The target was the HTH-type transcriptional repressor YvoA from Bacillota: MDLDYFKKTFKLDSTSSEPMYKQISNYLKRMIQMGILKEGDQMIPEVTICNELNVSRSTVRLAMAELLDEGLLVRYRGKGSYVADNRMKRPINYLYNFTESMHDIGAQASSVVLNAEVLSEIPEEVREKLQLPKEQRKVFYLHRIRCGNKEPMLVEHTYIPYYLCNGIEAYDFSSISLYYILDSLYGLEPYHATETIEAVNMTEDERKILRCQKNIPAFRIKRISHTETGLIYEYTESTSRSDRNVFQLELYKNQTAGKNPVNIQRNFRRD

The starting design was an 80-residue minibinder: GEDYMEIVAGMTPNEIVMYFHVRFMDLARAGKLDEAEKFIDEVERQVEEDESLSREKTMAIFREIRFMKRILRKWRAMAQ

Modelled complex:
């Protein structure tokens, strides 16, 4: 937002019962809500606002402090204040969690580790999905069957950039939560994930692993996970039985501002 | 020491975040929480003084600094 727009669209009302700092903060909030001030935009400097409105520095500081306290601005020391991205701070911890999904249907979660190793040669697709730095060629690879009441539900191939998780191969992920270890020991807290879902034919190996007596279709799910700072720490490709898994979407009519566009629930059937 | 802004100058924002995250967590997991704090402070000092990085890269570094500080507070609380 430029200064000319500010001059044309905002005037203090000295006859109002509302404090001047509140008039300023409410105006700036409206500009953020309307998208005139966008995420990443630098806020008009305090001194500029003081000069244009003929108000004290303490009045403008109170207005800015309110925006900062509400998380609408972020201050970077030596760089100024910028409009925050409030719409991107949604945690993802419960969108997909196999153990919690099993609990929701009254099943006991368990896992079988088929392979766990550090790989120096990985598929190009994995390298691209993880956006690995040129010098980082290793991933931790984890291949697991995920089970409900000891019955196979899905099989996963998980890839994690190894230098984010040095030493992780010492843990037994048949009994320990991968996400717990990533968070508690490596600071890799889940925040955002992108998933694609594709209908596929099972391979013969997948059918055997999942103990499917019939040739049924499956869902192939590819997940890329990020921390709140956008650090990509996981790529997981899983194959889920179509006879034990249903995806639910909750859709909302024409909602705007501050929303995640889609929330996907994964529901596993007991029978 | 090290000139972190020069080291990261050719990196993408994701690579920069990854670089600082790993350096910080290596110190923290080794139990060197005071050194981890000094590392964060030095990165912060350098990015505040830097004029060469793009705005996108600068913001990525500040976001990671906040994240590392939050992790450090959490780890210091568990050590008590």
């Amino acid at each position: 937002m430029d200064l000319d727009y500010f001059k044309k669209t905002f005037k203090l009302d000295s006859t109002s019962s509302e404090p001047m700092y509140k008039q300023i903060s409410n105006y700036l909030k409206r500009m953020i809500q309307m998208g005139i001030l966008k995420e990443g935009d630098q806020m008009i400097p305090e001194v500029t606002i003081c000069n244009e409105l003929n108000v004290s520095r303490s009045t403008v500081r109170l207005a800015m402090a309110e925006l900062l306290d509400e998380g609408l601005l972020v201050r970077y020391r030596g760089k100024g204040s910028y409009v925050a991205d409030n719409r991107m701070k949604r945690p993802i911890n419960y969108l997909y969690n196999f153990t919690e999904s099993m609990h929701d249907i009254g099943a006991q979660a368990s896992s079988v580790v088929l392979n766990a190793e550090v790989l120096s040669e990985i598929p190009e697709e994995v390298r691209e999905k993880l956006q690995l730095p040129k010098e980082q060629r290793k991933v931790f690879y984890l291949h697991r069957i995920r089970c409900g009441n000891k019955e196979p539900m899905l099989v996963e191939h998980t890839y994690i950039p190894y230098y984010l998780c040095n030493g992780i191969e010492a843990y037994d992920f048949s009994s320990i939560s991968l996400y717990y270890i990533l968070d508690s020991l490596y600071g890799l807290e889940p925040y955002h994930a992108t998933e694609t879902i594709e209908a596929v034919n099972m391979t013969e190996d997948e059918r055997k692993i999942l103990r499917c007596q019939k040739n049924i279709p499956a869902f192939r799910i590819k997940r890329i996970s990020h921390t709140e700072t956008g650090l990509i720490y996981e790529y997981t490709e899983s194959t889920s039985r179509s006879d034990r898994n249903v995806f639910q979407l909750e859709l909302y009519k024409n909602q705007t501002a501050g929303k995640n566009p889609v929330n996907i629930q994964r529901n596993f059937r007991r029978d | 020491g090290e000139d972190y802004m020069e080291i990261v100058a050719g990196m993408t924002p994701n690579e920069i975040v990854m670089y600082f995250h790993v350096r910080f967590m290596d110190l923290a997991r080794a139990g060197k929480l005071d050194e981890a704090e000094k590392f964060i402070d030095e990165v912060e000092r350098q990015v505040e003084e830097d004029e060469s990085l793009s705005r996108e890269k600068t913001m990525a570094i500040f976001r990671e600094i906040r994240f590392m500080k939050r992790i450090l507070r959490k780890w210091r609380a568990m050590a008590q």

The site centred on the target's Asp183 to Glu189, where a helix ran into a loop, along with Thr227 to Leu231, Pro133, Tyr163 and Leu164. The binder covered it with helices 2 and 4, and also reached a second target patch around Tyr76, Arg77, Lys79 and Tyr82. All structures and binding effects described here were computed, not measured.

The first mutant, R55P, likely had no effect on binding, according to the model. Proline in helix 4 lost the arginine's hydrogen bond to the backbone of target Gly40 but still lay against target Tyr82, so that bond seemed dispensable. The starting design remained the parent, the best design so far, which only an improvement replaced.

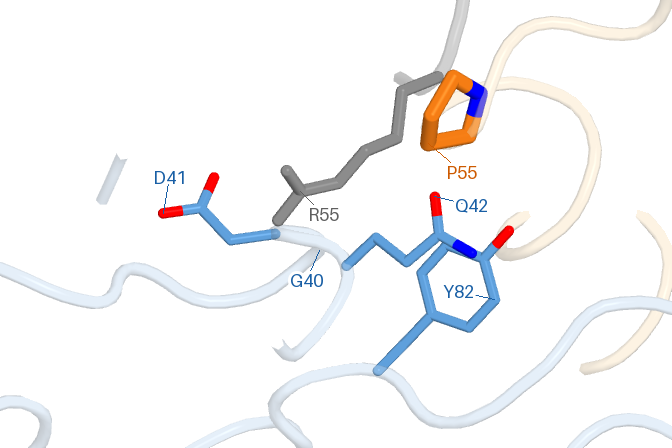
R55P near target Gly40 and Tyr82, with the old side chain in gray, the new one in orange and target residues in blue. The close-ups each come from a single predicted structure, whose polar contacts are dashed; some don't hold up in repeat predictions, and the text doesn't count them.

Mutant H21Y, assessed against the target, showed a predicted loss in affinity. His21, on binder helix 2, had hydrogen-bonded to the backbone of target Tyr186 while nestling against Gly187, Leu188 and Leu231. The mutant could not be placed reliably, perhaps because the larger ring did not fit there.

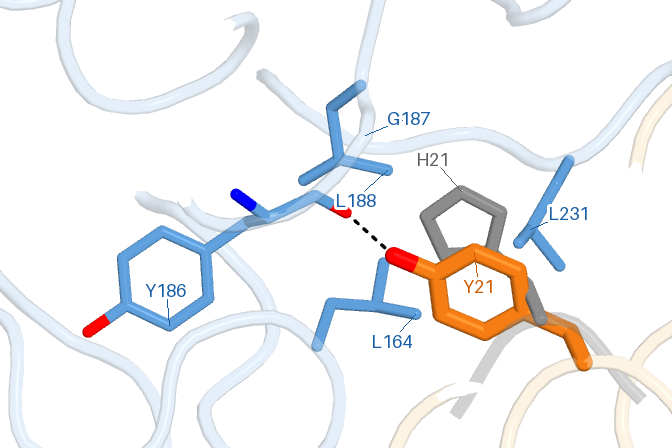
H21Y among target Tyr186, Gly187, Leu188 and Leu231.

Once E48Y and R70K were made, the modelled interaction stayed about as strong as the parent's. On helix 3, Tyr48 kept contact with target Arg77 but lacked the glutamate's salt bridge. On helix 4, Lys70 retained the positive charge and the bridges to target Glu189 and Glu228. Neither mutation was kept.

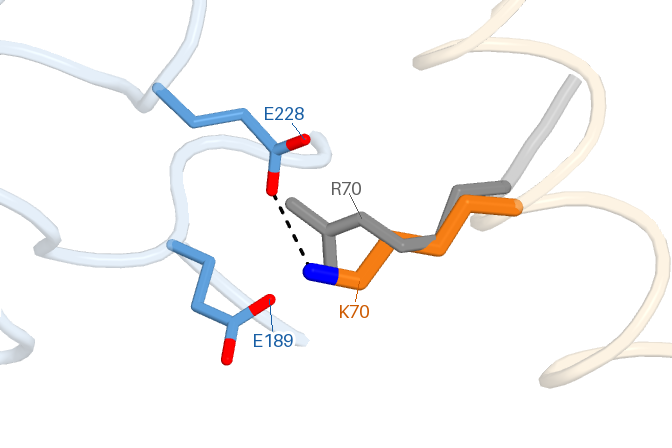
R70K with target Glu189 and Glu228.

The F67Y mutant's predicted grip on the target was tighter than before. The ring on helix 4 still rested on target Thr227, Glu228 and Thr229, and its added hydroxyl hydrogen-bonded to the backbone of Gly187 and Glu189. Those bonds probably explained the gain, although binder Arg29 stopped packing against target Leu185. This mutant became the parent.

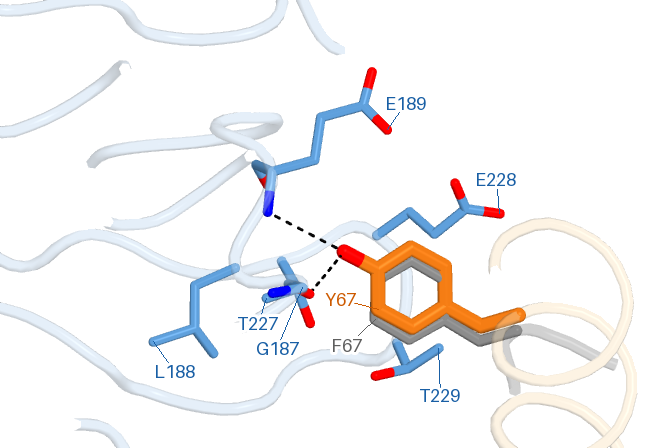
F67Y with target Gly187 to Glu189 and Thr227 to Thr229.

By the model's account, R66L likely left binding unchanged. Arg66 on binder helix 4 had only grazed target Val74 and Tyr76, and leucine made no lasting contact, so there seemed little to lose.

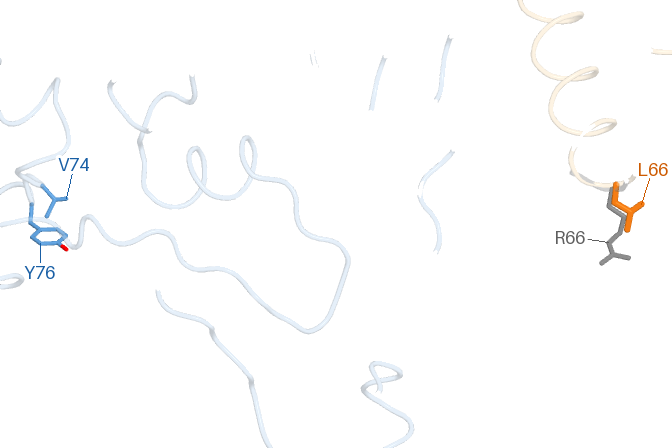
R66L near target Val74 and Tyr76.

The mutant combining R29A and D50N came out with lower computed affinity. In the parent, Arg29 on helix 2 hydrogen-bonded to the backbone of target Leu185 and lay against Tyr186, whereas alanine scarcely reached Leu185. Binder loop residue 50 kept its backbone hydrogen bond to target Lys79. The contacts pointed to R29A, though this pair did not separate the effects.

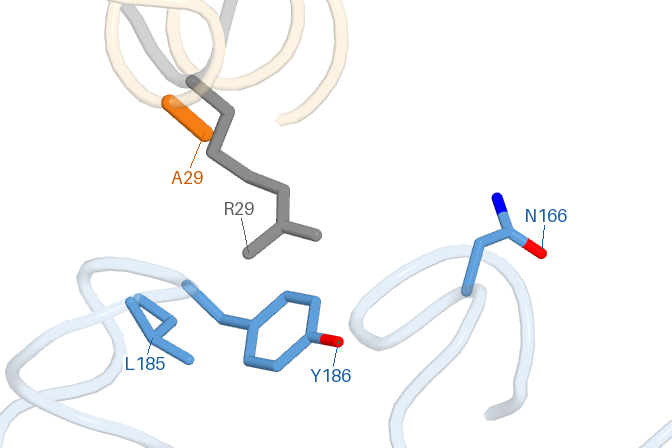
R29A near target Asn166, Leu185 and Tyr186.

With F62Q and M78R in place on helix 4, the predicted interaction was strengthened. Gln62 gave up the phenylalanine's packing against target Tyr76 and Lys79. Arg78 reached the backbone of target Ser184 with a hydrogen bond, where methionine had made no stable contact. The new bond may have outweighed the lost packing, but neither mutation was tried alone. Both were carried forward.

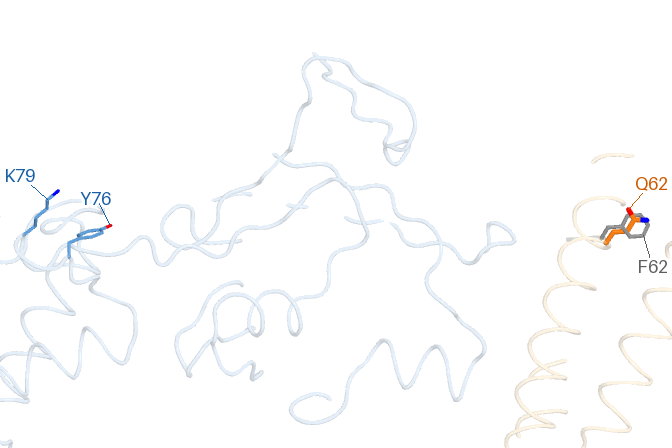
F62Q near target Tyr76 and Lys79.

The mutant with E64M and I71E, both on helix 4, was predicted to hold the target about as tightly as the parent. Met64 traded a hydrogen bond to target Thr229 for packing, and Glu71 replaced contact with target Gly187 with a like charge near Asp183. Binder His21 also lost contact with target Leu188, and binder Arg29 and Tyr67 lost their bonds to target Leu185 and Glu189, respectively. The contacts did not explain why this cost so little, and the parent stayed.

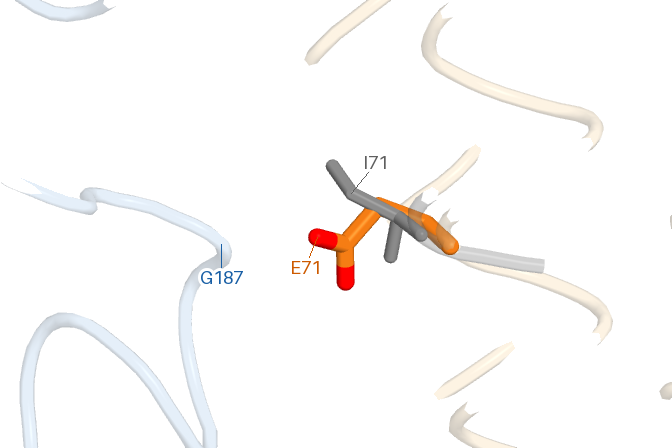
I71E beside target Gly187.

From what the model said, R29T likely diminished binding greatly. Threonine only brushed target Leu185, losing the backbone hydrogen bond and the packing against Tyr186, presumably for lack of reach. New contacts from binder Val22 to target Leu164 and from binder Trp75 to target Ser184 did not compensate.

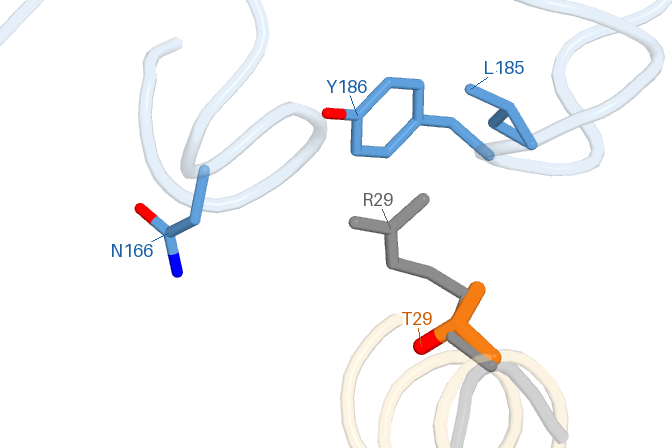
R29T near target Asn166, Leu185 and Tyr186.

Mutant H21N, evaluated against the target, showed a large loss in predicted affinity. As with tyrosine, no dependable binding arrangement emerged. Since a larger ring and a smaller polar group both fell short, histidine's particular combination of shape and hydrogen bonding probably mattered.

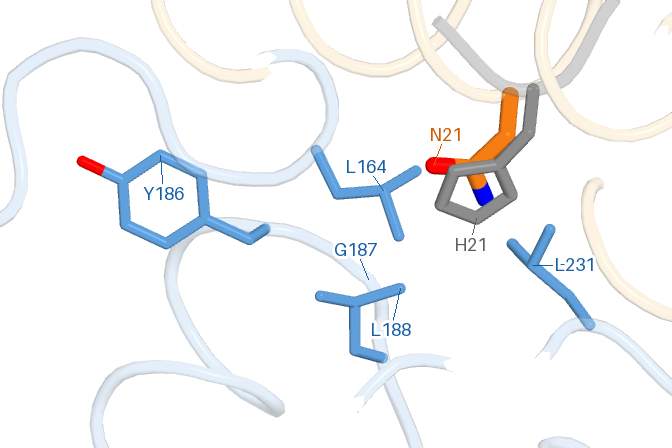
H21N among target Tyr186, Gly187, Leu188 and Leu231.

Once R70Y and R78W were made, the computed interaction was undermined. Tyr70 hydrogen-bonded to and packed against target Glu189 but could not form the salt bridges, and Trp78 lost the bond to target Ser184. Binder Tyr67 also lost contact with target Glu228, while binder Val22 and Arg29 gained packing. Removing positive charge beside an acidic surface plausibly hurt, though each mutation's share was unknown.

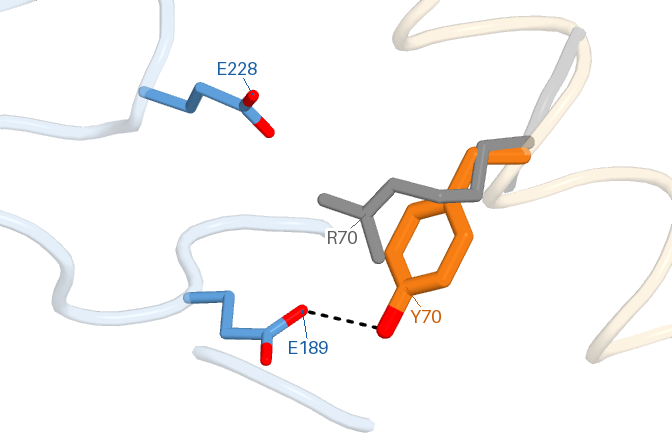
R70Y with target Glu189 and Glu228.

The R70L mutant's modelled grip was looser than the parent's. Leucine lost the salt bridges to target Glu189 and Glu228 and found no lasting contact instead. This single mutation supported the inference that binder position 70 needed a positive charge.

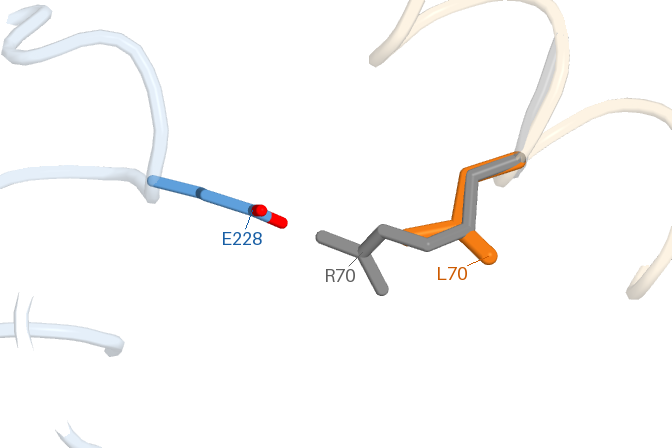
R70L near target Glu228, with the old binder overlaid on the new pose.

The model suggested that M18V made no real difference to binding. Met18 on binder helix 2 had lain against target Pro133, Tyr163 and Leu231. The shorter valine kept Tyr163 and Leu231, so reaching Pro133 from here appeared to add little.

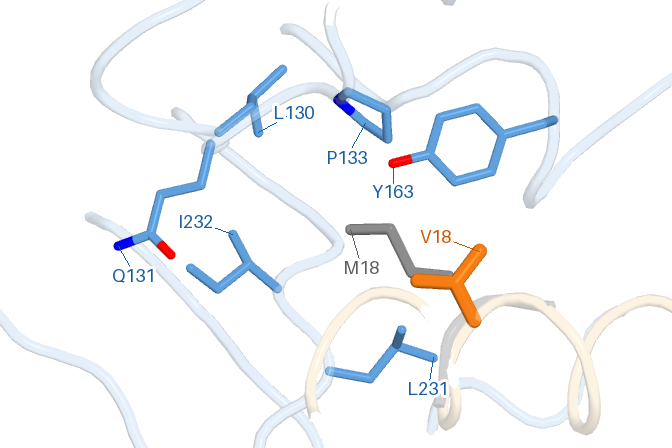
M18V among target Pro133, Tyr163 and Leu231.

Mutant M18G, set against the target, showed a large gain in predicted affinity. Glycine itself only skimmed target Tyr163, Leu164 and Leu231, but binder Asn14 gained a hydrogen bond to the backbone of target Ile232, and binder Val22 gained packing against target Leu164. Removing the side chain may have let helix 2 settle closer than methionine or valine allowed. This mutant became the parent.

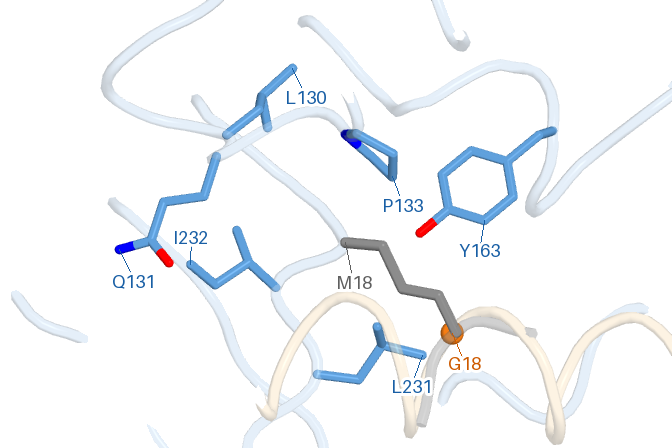
M18G among target Pro133, Tyr163, Leu231 and Ile232.

According to the model, M59R likely had no effect on binding. Met59 on binder helix 4 had touched target Tyr76 in the starting design, but by now neither it nor arginine held any steady contact.

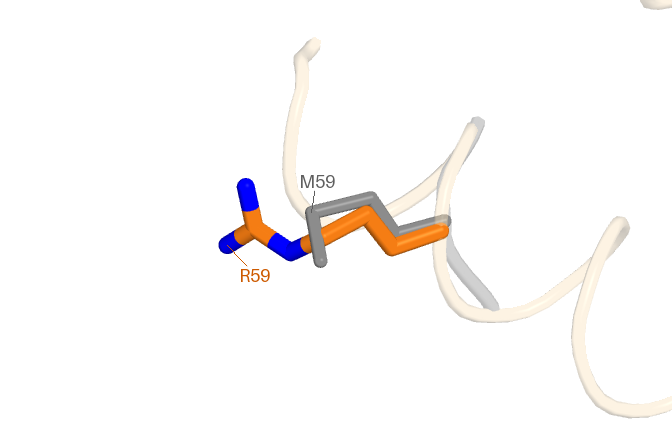
M59R, with no target residue close enough to be drawn.

For mutant R29I, the computed result was a loss in affinity. Isoleucine made only glancing contact with target Leu185, without arginine's backbone bond or its packing against Tyr186. Hydrophobic bulk apparently could not replace a long side chain with a hydrogen-bonding tip.

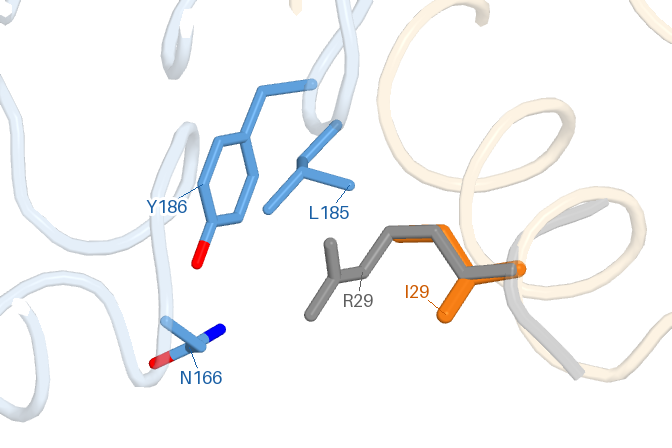
R29I near target Asn166, Leu185 and Tyr186.

With R70K made alone, the predicted interaction was preserved as in the parent. Lysine again bridged to target Glu189 and Glu228, suggesting that charge mattered more here than arginine's shape. The parent kept Arg70.

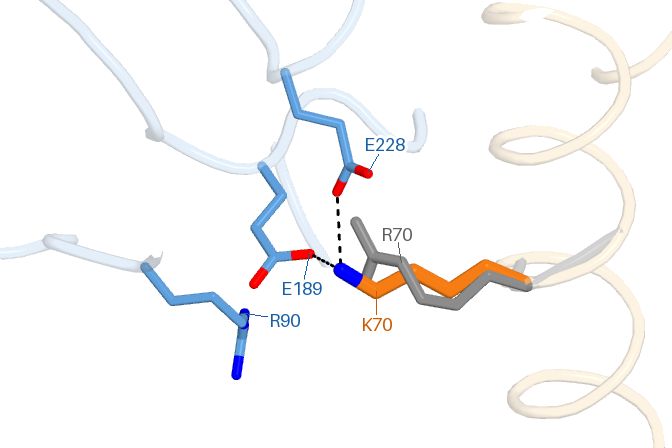
R70K with target Arg90, Glu189 and Glu228, with the old binder overlaid on the new pose.

The best design carried M18G, F62Q, F67Y and M78R, had a confidently modelled interface, and was predicted to bind far better than the start: GEDYMEIVAGMTPNEIVGYFHVRFMDLARAGKLDEAEKFIDEVERQVEEDESLSREKTMAIQREIRYMKRILRKWRARAQ

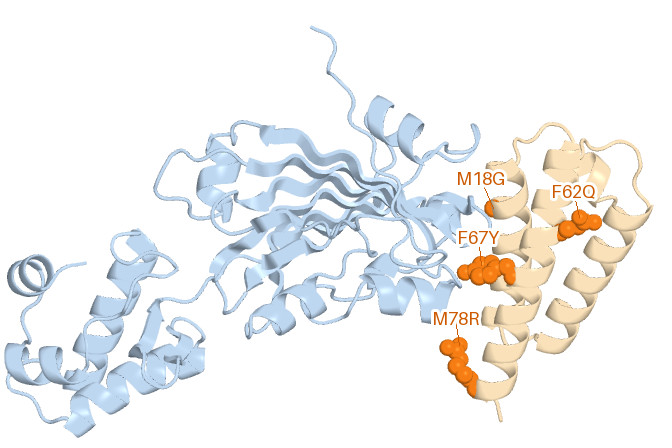
The final complex, with the target in pale blue, the binder in pale orange and side chains that differ from the start as orange spheres.

Overall, the predictions favored a binder that hydrogen-bonded to the target's exposed backbone from Ser184 to Glu189. Binder His21, Arg29, Tyr67 and Arg78 did this, although Arg78 was only ever tested alongside another mutation. They also favored arginine or lysine at binder position 70, facing target Glu189 and Glu228, and glycine at position 18, which came with a bond from binder Asn14 to target Ile232. Binder Val22, Met25 and Trp75 supplied hydrophobic packing, and Lys74 paired with target Asp183, but these were never varied. Contacts with the target patch around Tyr76 appeared dispensable. The changes to avoid, on these predictions, were replacing binder His21, shortening Arg29 and removing the positive charge at position 70.